Biochemist: The target is an ACT domain-containing protein from Intrasporangiaceae: MATRAFVVPGAAEGATVLEVRSRDRVGLLYDLGRCLAAAGLSVRSAHIATYAGQTLDTFYLTEPRGGQLSPGRVAATVAAVIDCCDG

The starting antibody Fv has heavy (HC) and light (LC) chains, each numbered sequentially: VH: EVQLVESGGGLVQPGGSLRLSCAASGFDFDDYYMHWVRQAPGKGLEWVAYINPDSGVTSYADSVKGRFTISADTSKNTAYLQMNSLRAEDTAVYYCARSAMFPTENVKDDDGDTFDYWGQGTLVTVSS VL: DIQMTQSPSSLSASVGDRVTITCRASQSISNYLAWYQQKPGKAPKLLIYSASSLQSGVPSRFSGSRSGTDFTLTISSLQPEDFATYYCQQDYQYPYTFGQGTKVEIK

Predicted complex (target, then binder):
Amino acid sequence: MATRAFVVPGAAEGATVLEVRSRDRVGLLYDLGRCLAAAGLSVRSAHIATYAGQTLDTFYLTEPRGGQLSPGRVAATVAAVIDCCDG
Amino acid sequence: EVQLVESGGGLVQPGGSLRLSCAASGFDFDDYYMHWVRQAPGKGLEWVAYINPDSGVTSYADSVKGRFTISADTSKNTAYLQMNSLRAEDTAVYYCARSAMFPTENVKDDDGDTFDYWGQGTLVTVSS
Amino acid sequence: DIQMTQSPSSLSASVGDRVTITCRASQSISNYLAWYQQKPGKAPKLLIYSASSLQSGVPSRFSGSRSGTDFTLTISSLQPEDFATYYCQQDYQYPYTFGQGTKVEIK
């Protein structure tokens, strides 16, 4: 199973919603948290769901000053999250 | 055993409102995205909206954004589509469909948001 | 939005013929492509997911393949029950989009 990370357009006011689907593993959520923090993003909230060795994590992300992530930051964040989950 | 049953379609005037229901059974409702997909008479398929019933996350096609609201009641295993400010171009058969959040169990080994089960559809006609 | 362009719009074929339908994505969508069959008055039915994986209960005469952004549904030996309209759908990113459909008629 390949990791997917994708934006849900318009799903939240003032935040960018990112859904991440990945194979569950020891340390996955910790690694994701570190990855998002290293990208300089604020996590407003998260919803974590796990079933049968799979995880679906929903992150409500903002720029440090608040608000939606810029398009360039979105693309970089998606790539970094995929690398972090697969690494 | 998996069933999705749409209801609530009918004839409505432009500017009017209608609420569709999709009653689900035979699966764990919280493990599936619920979608609405519509098909205008003689035309192709158009994705309308989805909801994650567990997280409450929703998204909409641009053609309906601001006018339609998708919701779910997990205690009733039912998704809803509230349609306001209806226009003639909203005339269509409305299908509900599901896709797996966790494709390893109920969709083949590859991930994706494919629609493995669909309801029979309910017709919405918007006409003067 | 990702546009999905199907060809042909319609075709006629005889029972036993090999039928090929193509779908082209306007950008890379990896393998996130599904094929559906729809008969008149019925809901669509999933045939192929992830470009080439056969859905459970679907006859093996159906197959899917990918070359770059071009995707193909093949029916190796057309049966009377296969005349229907076929749709591709990308599930790579929102909004999910469908091709315009291909109607398969039996001569």

Structural biologist: All structures and effects on binding here are computed, not measured.

Biochemist: The first design combines HC D54->Q, F102->M, T104->R and D111->E. D54 hydrogen-bonds to target H47, F102 covers target A49–Y51 and Q54–L56, T104 has no steady partner, and D111 grazes target A2 and R4. Gain or loss?

Structural biologist: A large predicted loss. No reliable pose emerges, so the cause is unclear.

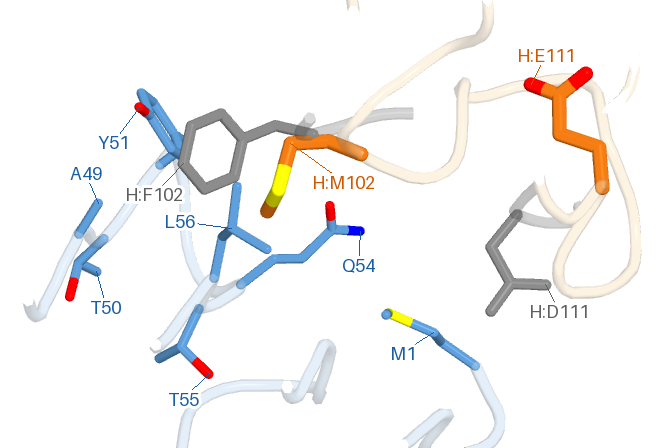
HC F102->M and D111->E near target M1, Y51 and L56, with old side chains gray, new ones orange and target residues blue. Only one of the repeated predictions is pictured each time, with dashes for its possible hydrogen bonds; the description keeps to bonds found in a majority of the models.

Biochemist: HC V57 rests against target V8 and V17, while HC G112 skims target R4 and R21. Are V57->H and G112->S likely to strengthen binding?

Structural biologist: No, they are predicted to weaken it greatly. The pose is uncertain, though histidine may suit that valine patch poorly.

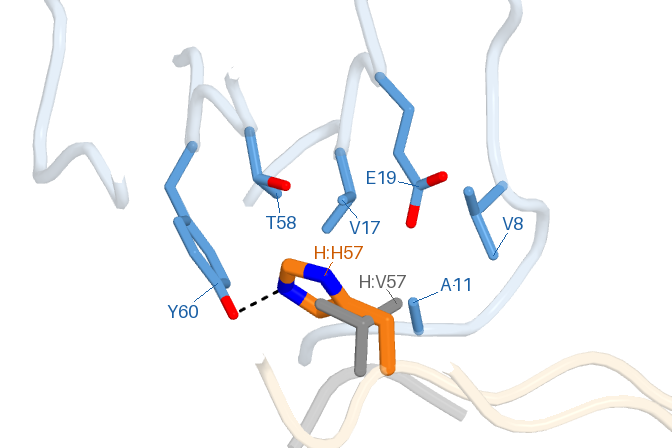
HC V57->H near target V8 and V17.

Biochemist: HC Y33 hydrogen-bonds to target E19 and R21. Is binding preserved, improved or reduced with Y33->N plus the peripheral HC D111->Q?

Structural biologist: Sharply reduced, in the prediction, with no dependable pose. Asparagine may be too short to replace tyrosine.

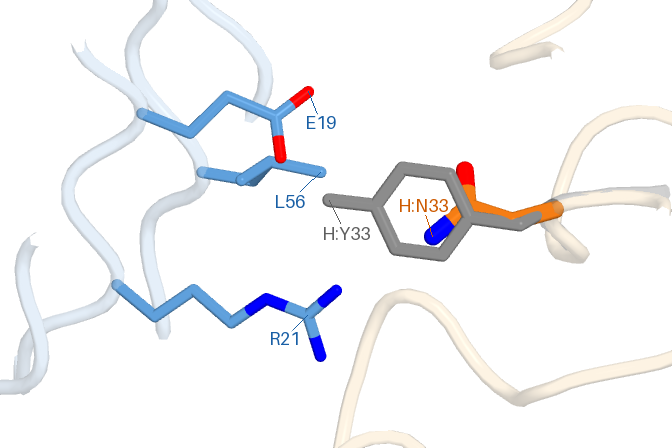
HC Y33->N near target E19, R21 and L56.

Biochemist: HC S55 touches target H47, and LC Y92 makes a backbone hydrogen bond to target R4. Does the antibody attach better after S55->M and Y92->D?

Structural biologist: No, it is expected to attach less well. Methionine adds target T58, but that backbone bond disappears, as do HC D54's bond to target H47 and HC V57's contact with target V17. Those losses probably dominate.

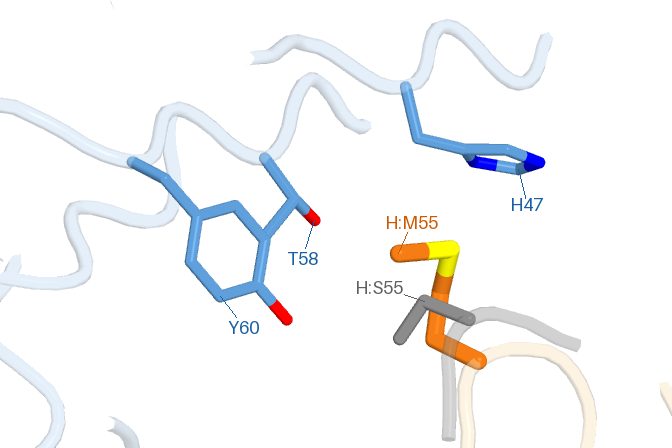
HC S55->M near target H47, T58 and Y60.

Biochemist: LC D91 also bonds through its backbone to target R4. Is D91->V a gain or a loss?

Structural biologist: A predicted gain, making this the current lead. The bond stays, and HC D113 gains a salt bridge to target R4. Removing a nearby negative charge may free that arginine to pair with HC D113.

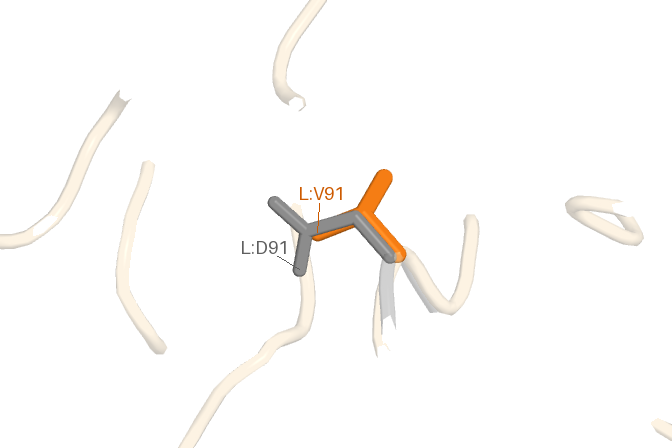
LC D91->V, with no target residue close enough to draw.

Biochemist: Are HC Y33->F and F102->L likely to help? Y33 bonds to target E19 and R21, and F102 covers the strands around target Y51.

Structural biologist: No, modelled binding weakens. Without the hydroxyl, F33 loses both bonds and contacts target L56 instead, while leucine gives up target A49 and T50. Either could be responsible.

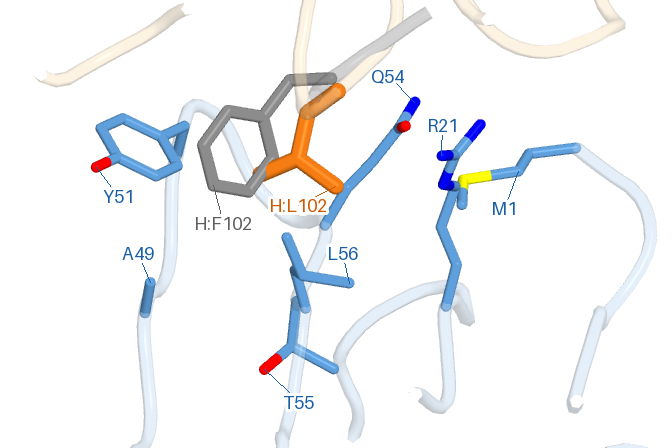
HC F102->L near target A49, Y51 and L56.

Biochemist: How does binding fare with HC Y33->F, D54->G, E105->D and D110->Y? Y33 and D54 make the hydrogen bonds already described, E105 pairs with target R23, and D110 brushes target R4.

Structural biologist: It is computed to fall. Y110 reaches target M1, R21, Q54 and T55, and G54's backbone bonds to target H47. However, the salt bridge to target R23 and both Y33 bonds vanish, again suggesting that the hydroxyl matters.

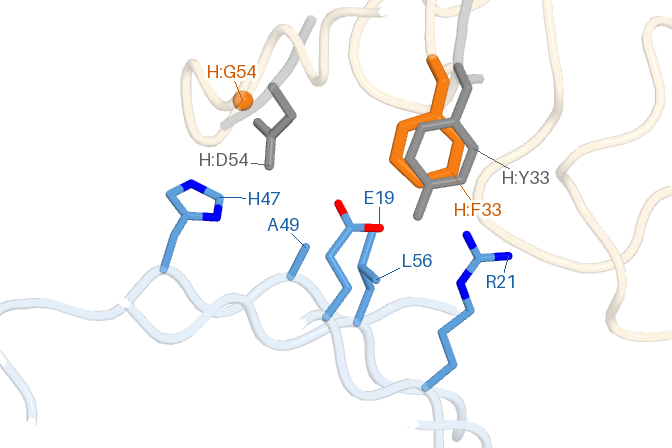
HC Y33->F and D54->G near target E19, R21 and H47.

Biochemist: HC M101 touches target L56, and LC Y32 lies against target R4. Is attachment better after M101->W and Y32->H?

Structural biologist: Yes, predicted attachment improves, and both join the current lead. Tryptophan spans target R21, A49–Y51 and Q54–L56, taking over part of HC F102's surface. Target R4 gains a hydrogen bond with LC H32 and a salt bridge with HC D111. The broad indole plausibly suits these strands, but its contribution isn't isolated.

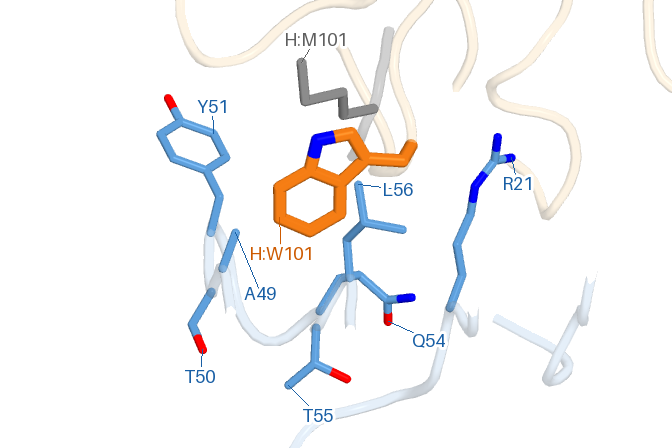
HC M101->W near target R21, Y51 and L56.

Biochemist: HC F102 now touches target Y51 and Q54, and HC S55 still meets target H47. Are S55->T and F102->L a gain or a loss?

Structural biologist: A large computed loss. Threonine keeps its contact, but leucine holds only target Y51. HC D31, Y33 and D54 also lose packing against target Y51, L56 and H47, respectively, suggesting a wider loosening.

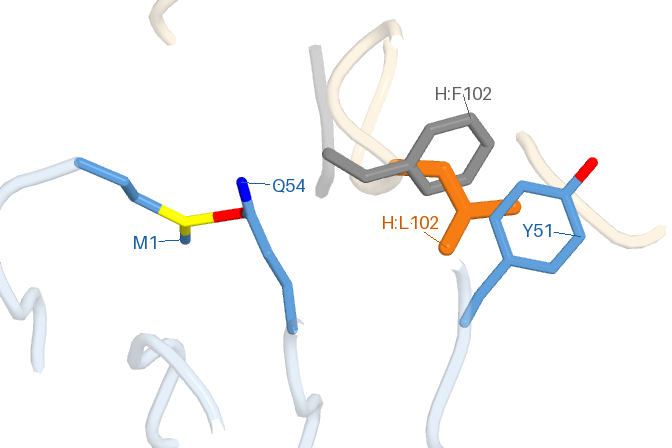
HC F102->L near target M1, Y51 and Q54.

Biochemist: HC D31 sits against target Y51, while HC A100 hardly reaches target R21. Are D31->L and A100->P likely to strengthen binding?

Structural biologist: Yes, that is the prediction, and both carry forward. Leucine keeps the contact with target Y51, and proline has no steady partner. The contacts don't explain the gain, though leucine may suit an aromatic neighbor better and proline may stiffen the loop.

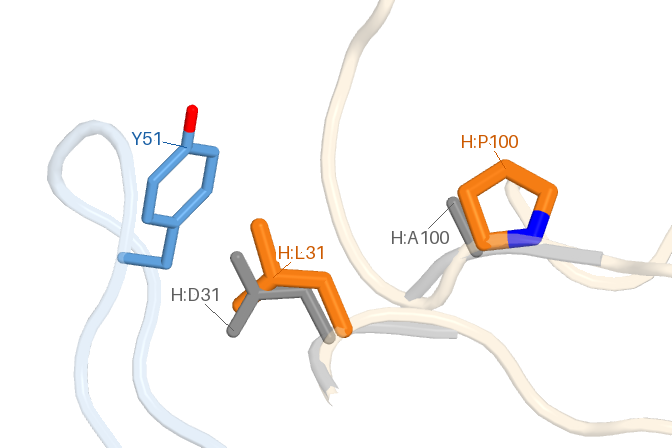
HC D31->L and A100->P with target Y51.

Biochemist: Take HC Y50->N and N106->T with LC H32->Y and Y96->W. Y50 touches target V8 and bonds to target E19, N106 lacks a steady partner, H32 bonds to target R4, and Y96 grazes target F6 and R21. Preserved, improved or reduced?

Structural biologist: Improved, as modelled, so this becomes the current lead. N50 and T106 make no steady contact, Y32 lies against target R4 without the bond, and W96 only skims target F6. With two hydrogen bonds gone, the contacts leave this gain unexplained.

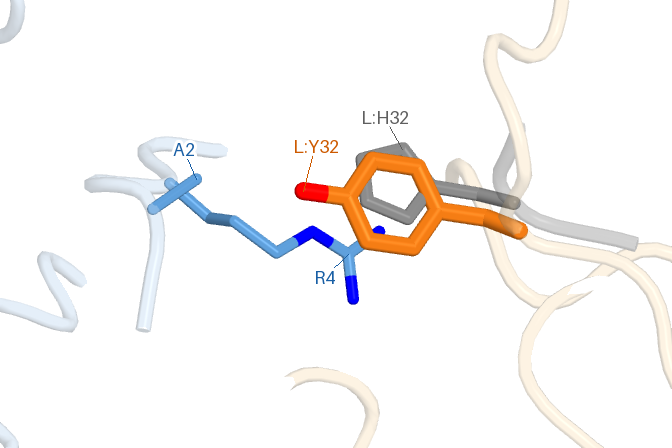
LC H32->Y near target A2 and R4.

Biochemist: Does it attach better after HC S55->Q, S59->F and F102->Y with LC V91->D? S55 meets target H47, S59 brushes target V8 and P9, F102 touches target Y51 and Q54, and V91 bonds to target R4.

Structural biologist: No, predicted attachment is far weaker. Q55 adds bonds to target L56 and T58, F59 covers target F6 and V8, and the other two keep their contacts. But LC Y94 loses target V8 and P9. Phenylalanine may crowd it, and restoring aspartate reverses an earlier gain.

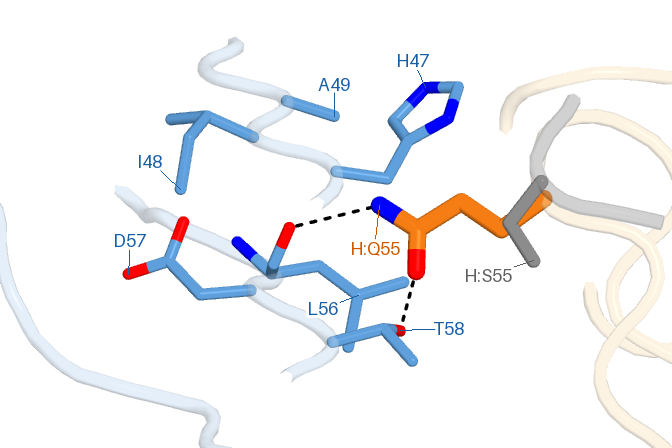
HC S55->Q near target H47, L56 and T58.

Biochemist: HC W101 spans the target's strands, and HC G112 now grazes target M1. Gain or loss for W101->M with G112->L?

Structural biologist: Seemingly neither; a predicted wash, so the current lead stays. Methionine retains target L56, and both new residues engage target R21, which HC Y33 releases. HC F102 spreads onto target A49, T55 and L56, perhaps compensating for the missing indole.

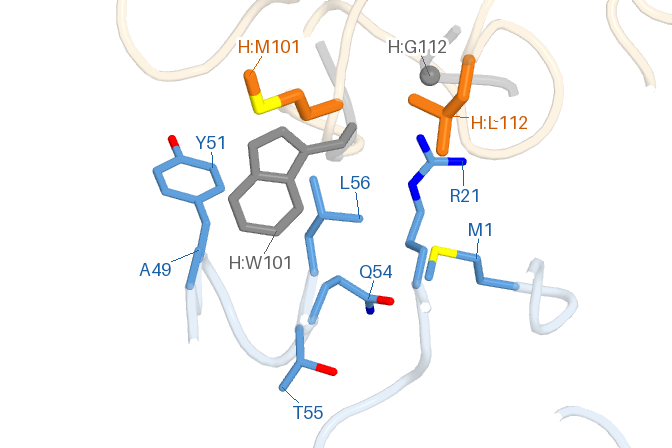
HC W101->M and G112->L near target R21 and L56.

Biochemist: LC Q93 scarcely contacts target R4. Is Q93->S likely to strengthen binding?

Structural biologist: No, it is predicted to be neutral and isn't kept. Serine is equally marginal, so this side chain probably contributes little.

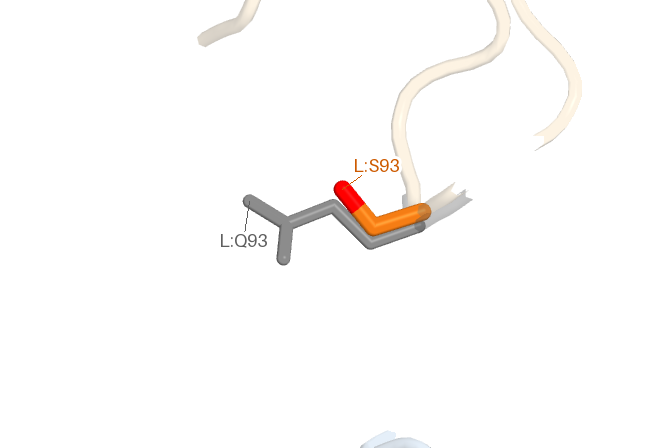
LC Q93->S, with no target residue near enough to show.

Biochemist: HC F102 contacts target Y51 and Q54, and HC D110 contacts target M1. What happens to binding with F102->G and D110->Y?

Structural biologist: Expected binding is reduced. HC Y110 and P103 pick up target Q54, but glycine only brushes it and HC W101 loses it. Removing the ring beside target Y51 is a plausible cost.

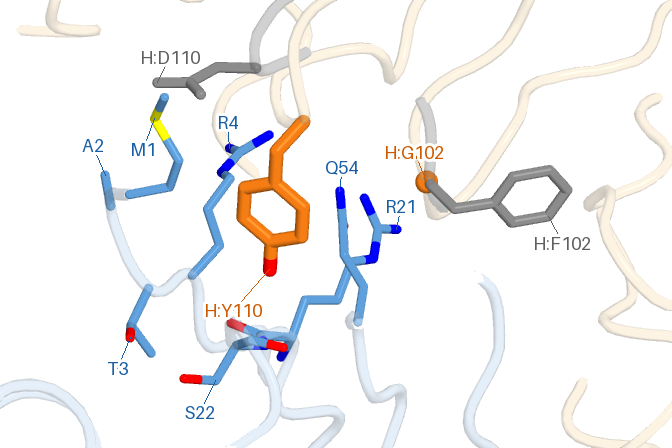
HC D110->Y and F102->G near target M1, R21 and Q54.

Biochemist: Is attachment better with HC D109->E, D111->S and G112->Q plus LC Y94->R? The HC residues all graze target M1, while Y94 covers target F6, V8 and P9.

Structural biologist: No, it is computed to be worse. E109 meets target M1, Q112 meets target R21, and S111 has no steady partner. Arginine pairs with target E19 but abandons target F6 and P9, and HC Y33 loses target R21 and L56. The salt bridge apparently cannot repay those losses.

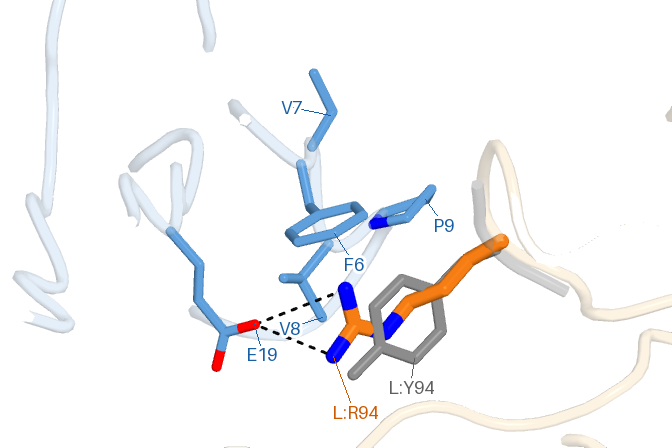
LC Y94->R near target F6, V8, P9 and E19.

Biochemist: Which design is best overall?

Structural biologist: The one carrying HC D31->L, Y50->N, A100->P, M101->W and N106->T with LC D91->V and Y96->W, predicted to bind far better than the start: VH: EVQLVESGGGLVQPGGSLRLSCAASGFDFDLYYMHWVRQAPGKGLEWVANINPDSGVTSYADSVKGRFTISADTSKNTAYLQMNSLRAEDTAVYYCARSPWFPTETVKDDDGDTFDYWGQGTLVTVSS VL: DIQMTQSPSSLSASVGDRVTITCRASQSISNYLAWYQQKPGKAPKLLIYSASSLQSGVPSRFSGSRSGTDFTLTISSLQPEDFATYYCQQVYQYPWTFGQGTKVEIK

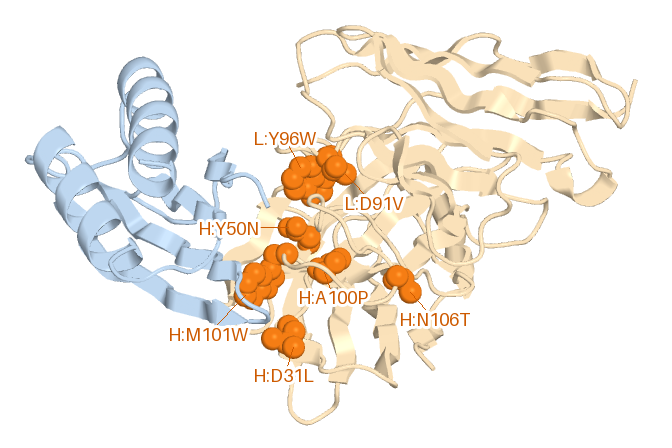
The final complex, with the target pale blue, the antibody pale orange and changed side chains as orange spheres.

Biochemist: What does this target want from a binder?

Structural biologist: The predictions favor aromatic cover on the strands around target Y51 and L56, supplied by HC W101 and F102 with L31 alongside, although methionine at HC 101 is tolerated together with leucine at HC 112. They also favor LC Y94 over target F6, V8 and P9, and a compact hydrophobic HC V57 against target V8 and V17.

For polar contacts, they favor HC Y33's hydroxyl between target E19 and R21, HC D54 and a small S55 beside target H47, and an acidic HC D113 bridging target R4 and R21. The backbones of LC 91 and 92 hold target R4, with valine preferred to aspartate at LC 91.

They argue against removing that hydroxyl, shrinking HC F102, enlarging HC S55 or putting charges at LC 92 and 94. Those warnings come from combined mutations, however, and only LC D91->V shows a predicted benefit on its own.